Side-chain substitutions in a minibinder against a DNA polymerase V subunit

The target is the autoproteolytic subunit of bacterial translesion error-prone DNA polymerase V.

Target sequence: MSAAVIELARTSLSRAPKRDLLPSDPWAHPPAPASGWPLLATPVPAGFPSPADDEVEQRLSLDEHLIRNAAATFLVRVQGDSMTAAGIHDGDLLVVDRSAPPTDGSIVVAVIDGAFALKQIRRDARGRLALAAADADASPIPLSDPELSLWGVARWAIHRLWPERRAA

Starting binder sequence: SLSYDERKHLQFVRAALKSTNLKISDEEKEKITDELMKEFRAYKKKHPELDSDTAINKGMKMTMARLKEYAKKHGQGKDKVYNKVQ

The predicted pose of the binder on its target:
């Protein structure tokens, strides 16, 4: 990649090449509403569509919805495809909470061999929680292992569905 | 000897520097690590009442802010700053 191509990729996430704000709005992304974004619900069929629709709408602040303990929360980006069976894909943004208790099926961030690793917790045959081994031939790593350092449970994965064009 | 909070902070700093896509020499990594440890100790001294989770999370924010600073100073993209996990 030339330096010019890299510079274009740095500015791609919010740029209006998606034309979301055309025709007269030069802004790439609007500011968030003060009370959050509408969360719409489909009413149960009832024959009275107007009042029920108005009353089932909720408003949602993404920070308040996604962040349960701000003091213990951080974000990581997924690299690779090791966790696709758990619904975690390359490029996903994980909301990780250091205060969340790990349970069976939890996706966790750990430090293994001095680097961040993404693992899933599974119960073993004895019902004890362990991390799936990185190698299919290796035994799972029990949560009691002194070499294991957990750095939080992923509460959310945010997966982008609208592709962003990058100069590659 | 390192306190519990200092040990967790050091572990995060080292993992972040190892996991980042930024191009940083080993000599600069040592310097960044030493500076982040000094900043963390100073912060803890000013705020002795903080619980460990709050202190450790502040250290994580300091670390990521320092990597963003490094990326800007050296003309590397912001997308290379964020920790990636595999």

All structures and effects on binding described here are computed predictions, not laboratory measurements.

Variant 1. S19L replaces a serine in binder helix 1 that grazes target Ala115 and Phe116. The variant is predicted to bind far worse, and the starting design is kept. The binder can no longer be placed reliably on the target, so there are no new contacts to interpret. Possibly the branched leucine fits poorly in the space available.

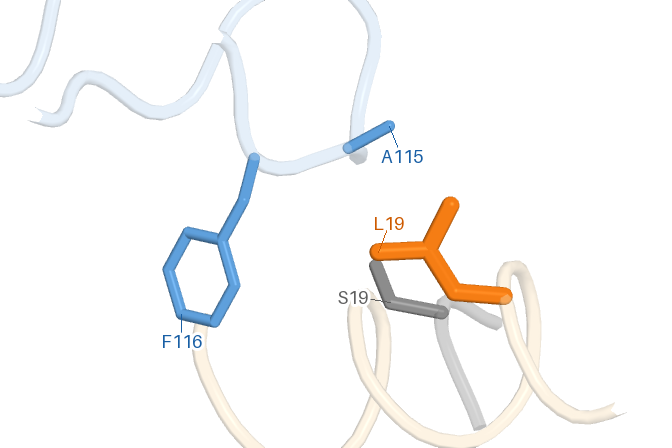
S19L beside target Ala115 and Phe116, with the old side chain in gray, the new one in orange and target residues in blue. Only one of the repeated predictions is pictured each time, with dashes for its possible hydrogen bonds; the description keeps to bonds found in a majority of the models.

Variant 2. K61Q changes a helix 3 lysine with no lasting target contact, while K84Y changes a lysine in the binder's C-terminal loop that rests against target Gln79. Predicted binding is improved, making this the best design so far. The binder shifts, Tyr84 meets target Val5, and Gln61 still has no steady partner. The tyrosine's nonpolar contact may explain the gain, although neither substitution is tested alone.

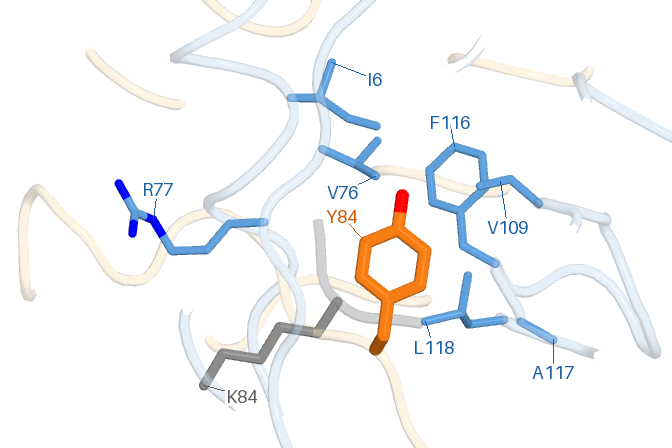
K84Y, with the old binder overlaid on the new pose, among target residues including Ile6, Val76, Arg77 and Phe116.

Variant 3. Y84P puts proline in place of the loop tyrosine that touches target Val5. The substitution is predicted to be neutral and is not kept. In a shifted pose, Pro84 lies against target Phe116 and binder Asn21 hydrogen-bonds to target Gln79. These contacts may compensate for losing the aromatic ring.

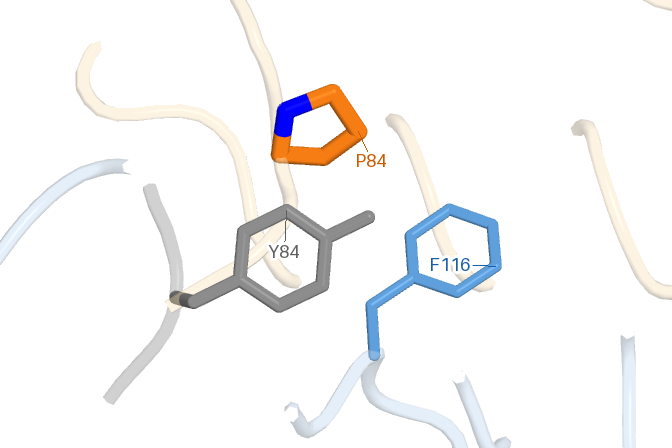
Y84P near target Phe116, with the old binder overlaid on the new pose.

Variant 4. F12G removes a helix 1 ring that contacts target Ile6, Phe116 and Trp151, and Y82F removes the hydroxyl from a loop residue that skims target Val5, Ile6 and Glu7. Predicted binding is essentially unchanged, and neither is retained. Gly12 makes little contact, but the binder shifts, bringing Phe82 against target Arg77 and binder Val85 against target Ala117. Gains along the loop may offset losses in the helix.

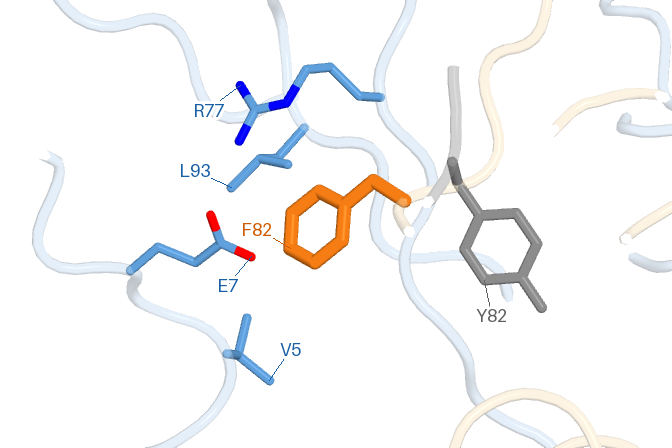
Y82F near target Val5, Glu7, Arg77 and Leu93, with the old binder overlaid on the new pose.

Variant 5. M60I alters a helix 3 methionine lying against target Phe74 and Trp151, and Q86I alters the terminal glutamine, which brushes target Ser82. The pair outperforms the best design so far in silico and is carried forward. Ile60 keeps both aromatic partners as the pose shifts, while Ile86 contacts target Gln79 and forms a backbone hydrogen bond with target Leu118. Isoleucine's preference for an extended backbone may help at the terminus, and its rigidity may help in the helix, but the effects cannot be separated.

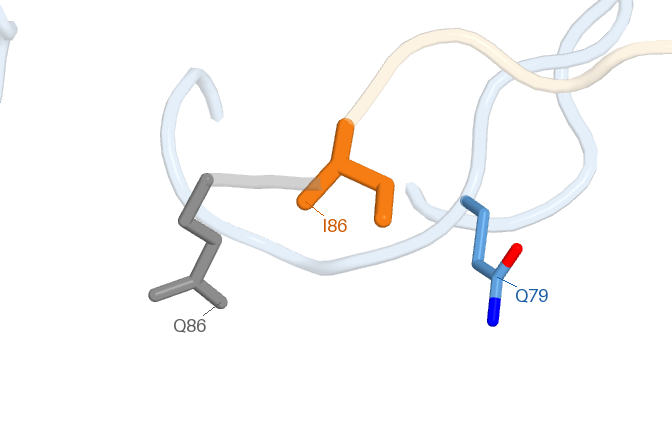
Q86I beside target Gln79, with the old binder overlaid on the new pose.

Variant 6. Q11L and R14H both lie in binder helix 1. Gln11 touches target Val111 and Trp151 and hydrogen-bonds to target Ser149 and Trp151, whereas Arg14 only just reaches target Gly114. The combination is predicted to be deleterious and is dropped. Leu11 retains only the Val111 contact, and His14 stays peripheral. Leucine's inability to form side-chain hydrogen bonds is a plausible cause, though R14H may contribute.

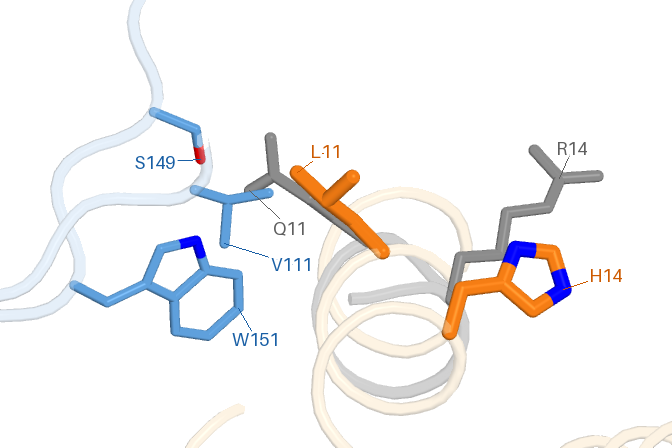
Q11L and R14H, shown with target Val111, Ser149 and Trp151.

Variant 7. S19M replaces the helix 1 serine, which now hydrogen-bonds to the backbone of target Phe116. It is predicted to be harmless but brings no gain, so serine stays. Met19 trades the hydrogen bond for nonpolar contact with target Ala115 and Phe116. Its flexible, unbranched chain may fit where leucine does not, although the two are tested in different backgrounds.

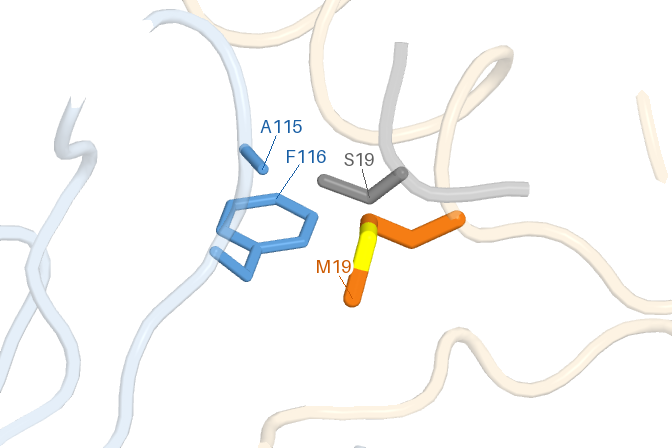
S19M beside target Ala115 and Phe116.

Variant 8. V85S changes a loop valine that sits among target Val76, Val109, Ala117 and Leu118 and forms backbone hydrogen bonds with target Arg77 and Gln79. Predicted binding is about the same, and valine is retained. Ser85 makes only glancing contact with target Gln79 and Phe116, and binder Ile86 loses its bond to target Leu118. The contacts do not explain why this costs so little.

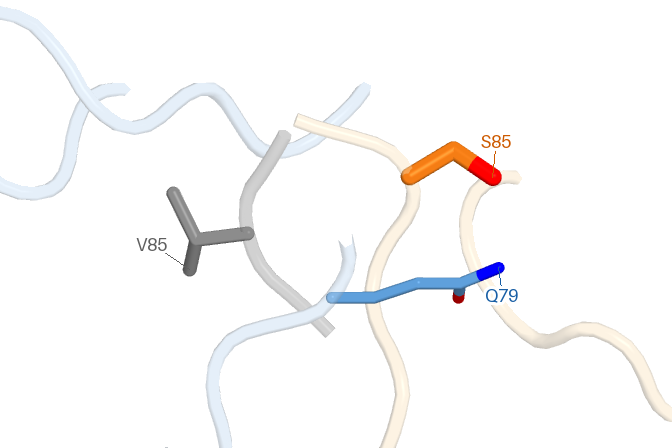
V85S near target Gln79, with the old binder overlaid on the new pose.

Variant 9. F12Y adds a hydroxyl to the helix 1 ring facing target Phe116 and Trp151. D53Y replaces a helix 3 aspartate that touches target Ala71 and Ala72 and forms a salt bridge with target Arg98. Predicted binding is sharply reduced, and both are discarded. Tyr12 keeps its partners and adds target Phe74. Tyr53 lies against target Arg98 and Ser99, preserving a backbone hydrogen bond but not the salt bridge. Lost charge pairing and added bulk are possible causes, with neither substitution isolated.

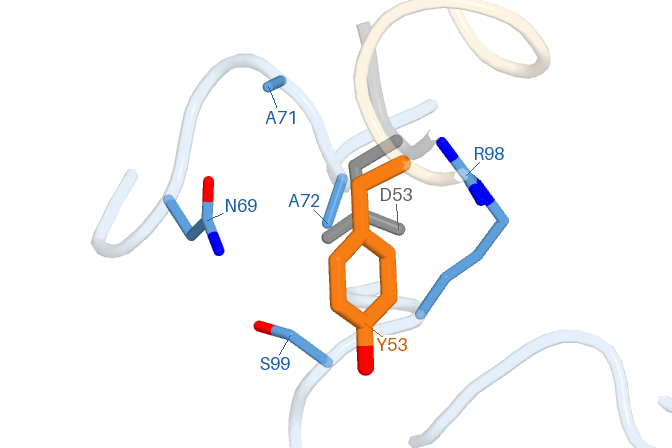
D53Y among target Asn69, Ala71, Ala72, Arg98 and Ser99.

Variant 10. N57D places a charge on helix 3, where asparagine hydrogen-bonds to target Arg98 and to the backbone of target Ala70, Ala71 and Thr73. The substitution is predicted to be beneficial and joins the best design so far. Asp57 gives up the backbone bonds, stays against target Ala71 and Ala72, and forms a salt bridge with Arg98. A second carboxylate at this arginine, alongside binder Asp53, probably adds attraction without adding bulk.

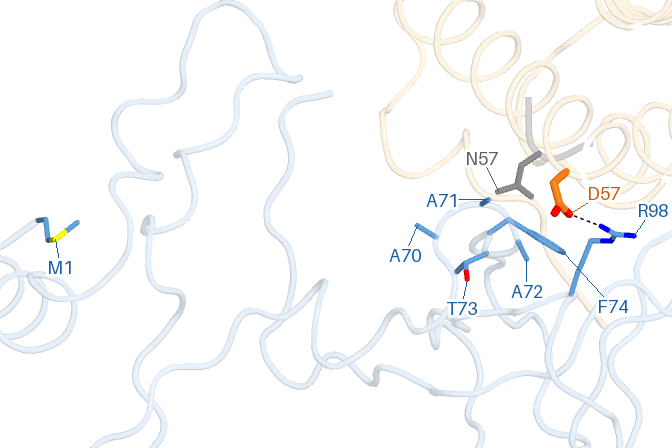
N57D with target residues including Ala70, Ala71, Ala72, Thr73 and Arg98.

Variant 11. K72R changes a helix 3 lysine that leans on target Trp27. N83M changes a loop asparagine that touches target Phe116 and pairs with the backbone of target Arg77. Together they are predicted to be neutral, and neither is adopted. Met83 keeps these interactions and also reaches target Phe74 and Val76, but binder Lys68, Ala71 and Arg72 lose contact with Trp27. The gains and losses may cancel.

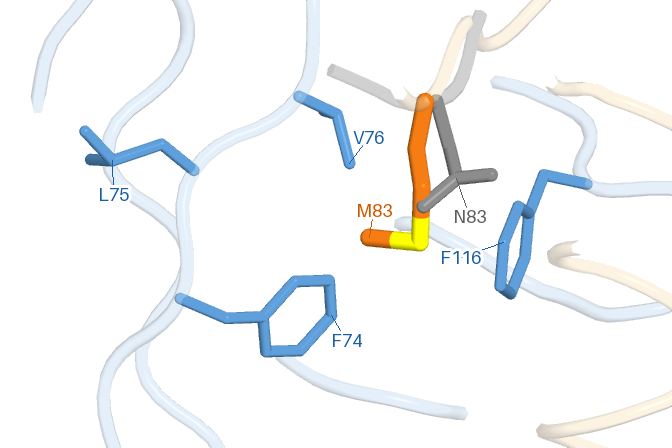
N83M beside target Phe74, Leu75, Val76 and Phe116.

Variant 12. F12Y, at the helix 1 ring now touching target Phe74, Phe116 and Trp151, is combined with D57E, which lengthens the helix 3 acid paired with target Arg98. This variant underperforms in silico and is set aside. Glu57 keeps the salt bridge, but Tyr12 loses Phe74, and Arg98 loses its contact with binder Ile60 and its hydrogen bond to the backbone of binder Asp53. Either larger side chain could be disturbing the fit.

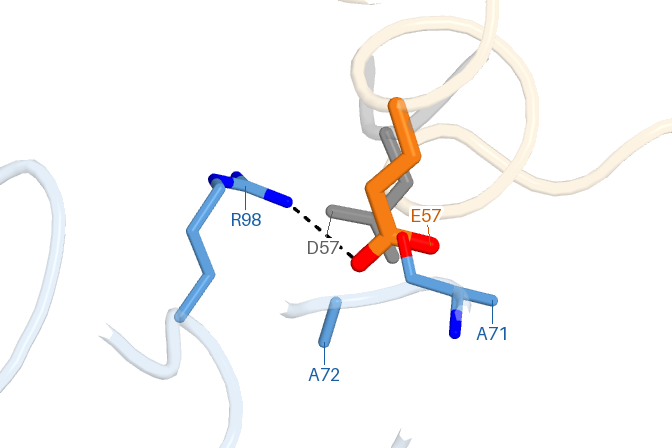
D57E beside target Ala71, Ala72 and Arg98.

Variant 13. A16R puts a long, charged side chain where a helix 1 alanine meets target Phe116. The variant is predicted to bind worse, so alanine remains. Arg16 still touches Phe116, but binder Asn83 loses that contact and its backbone bond to target Arg77, and binder Tyr82 also parts from Arg77. The new arginine probably crowds the binder's own loop away from the target strand.

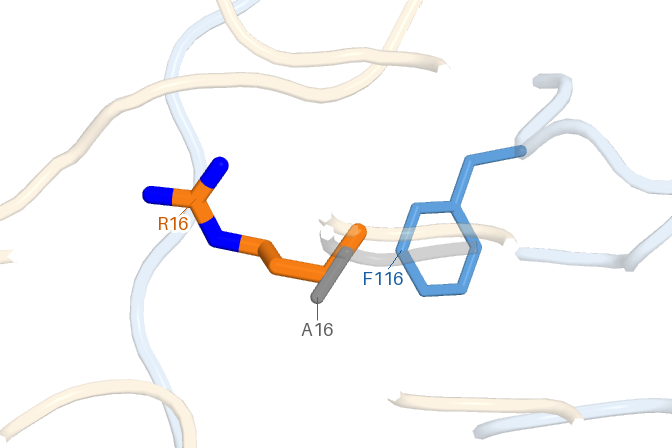
A16R beside target Phe116.

Variant 14. Q11R replaces the helix 1 glutamine bonded to target Ser149 and Trp151. K18R replaces a lysine on the same helix that touches target Ala115 and hydrogen-bonds to the backbone of target Asp113. Predicted binding is effectively unchanged, and the pair is not kept. Arg18 reproduces the lysine's contacts, while Arg11 rests against target Val111 and Ser149 without the glutamine's hydrogen bonds. Those bonds thus appear dispensable here, perhaps because a long polar side chain still suits the site.

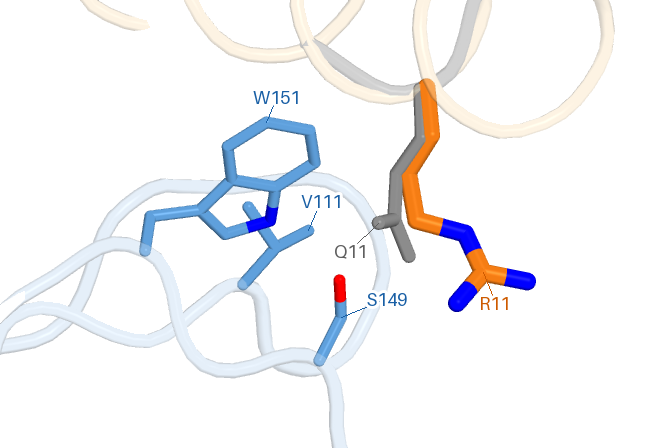
Q11R beside target Val111, Ser149 and Trp151.

Variant 15. F12M replaces the helix 1 ring among target Phe74, Phe116 and Trp151, and Y84A shortens the loop tyrosine, which now lies along target Arg77 and Gln79. The pair is predicted to be harmful and is rejected. Met12 no longer reaches Phe74, and Ala84 keeps only Gln79. Reduced packing is a likely cause, but its source is uncertain, since each position loses its ring without cost in an earlier variant.

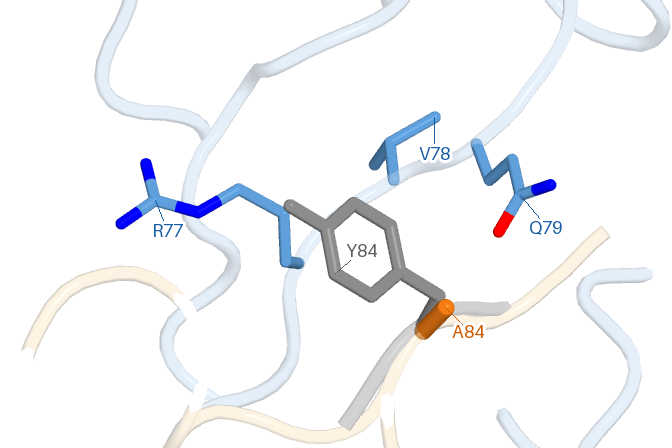
Y84A beside target Arg77, Val78 and Gln79.

The best design overall is variant 10, which carries N57D, M60I, K61Q, K84Y and Q86I. It is predicted to bind far better than the starting design, and its interface is modelled with confidence.

Final binder sequence: SLSYDERKHLQFVRAALKSTNLKISDEEKEKITDELMKEFRAYKKKHPELDSDTAIDKGIQMTMARLKEYAKKHGQGKDKVYNYVI

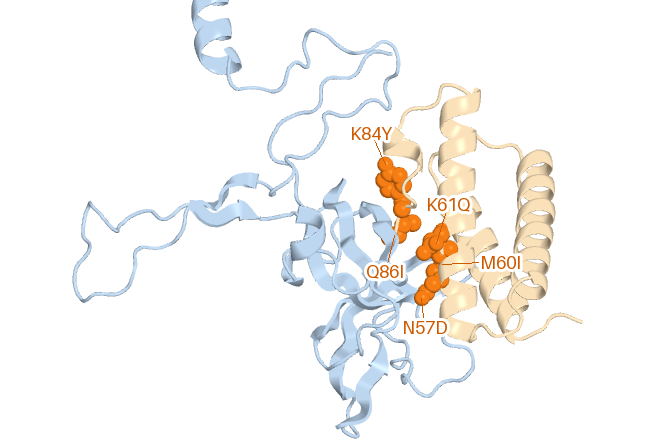
The final complex, with the target in pale blue, the binder in pale orange and side chains that differ from the start as orange spheres.

The predictions favor a binder that covers target Phe74, Phe116 and Trp151 with nonpolar side chains, here binder Phe12, Ala15, Ala16, Ile56 and Ile60. Beside this patch, they favor short acids at binder positions 53 and 57, both paired with target Arg98. Asp57 has the clearest support, because its benefit appears in a single substitution. At the edge, binder Gln11 and Lys18 supply polar contacts, and arginines are tolerated in their place.

The binder's C-terminal loop completes the modelled interface through backbone hydrogen bonds from positions 83, 85 and 86 to target Arg77, Gln79 and Leu118. Binder Tyr84 and Ile86 each belong to a favorable pair, although the loop accepts varied side chains.

The predictions argue against leucine at binder position 19 and arginine at 16. With less certainty, because the substitutions come in pairs, they also disfavor leucine at 11, tyrosine at 12 or 53, glutamate at 57, and removing the rings at 12 and 84 together.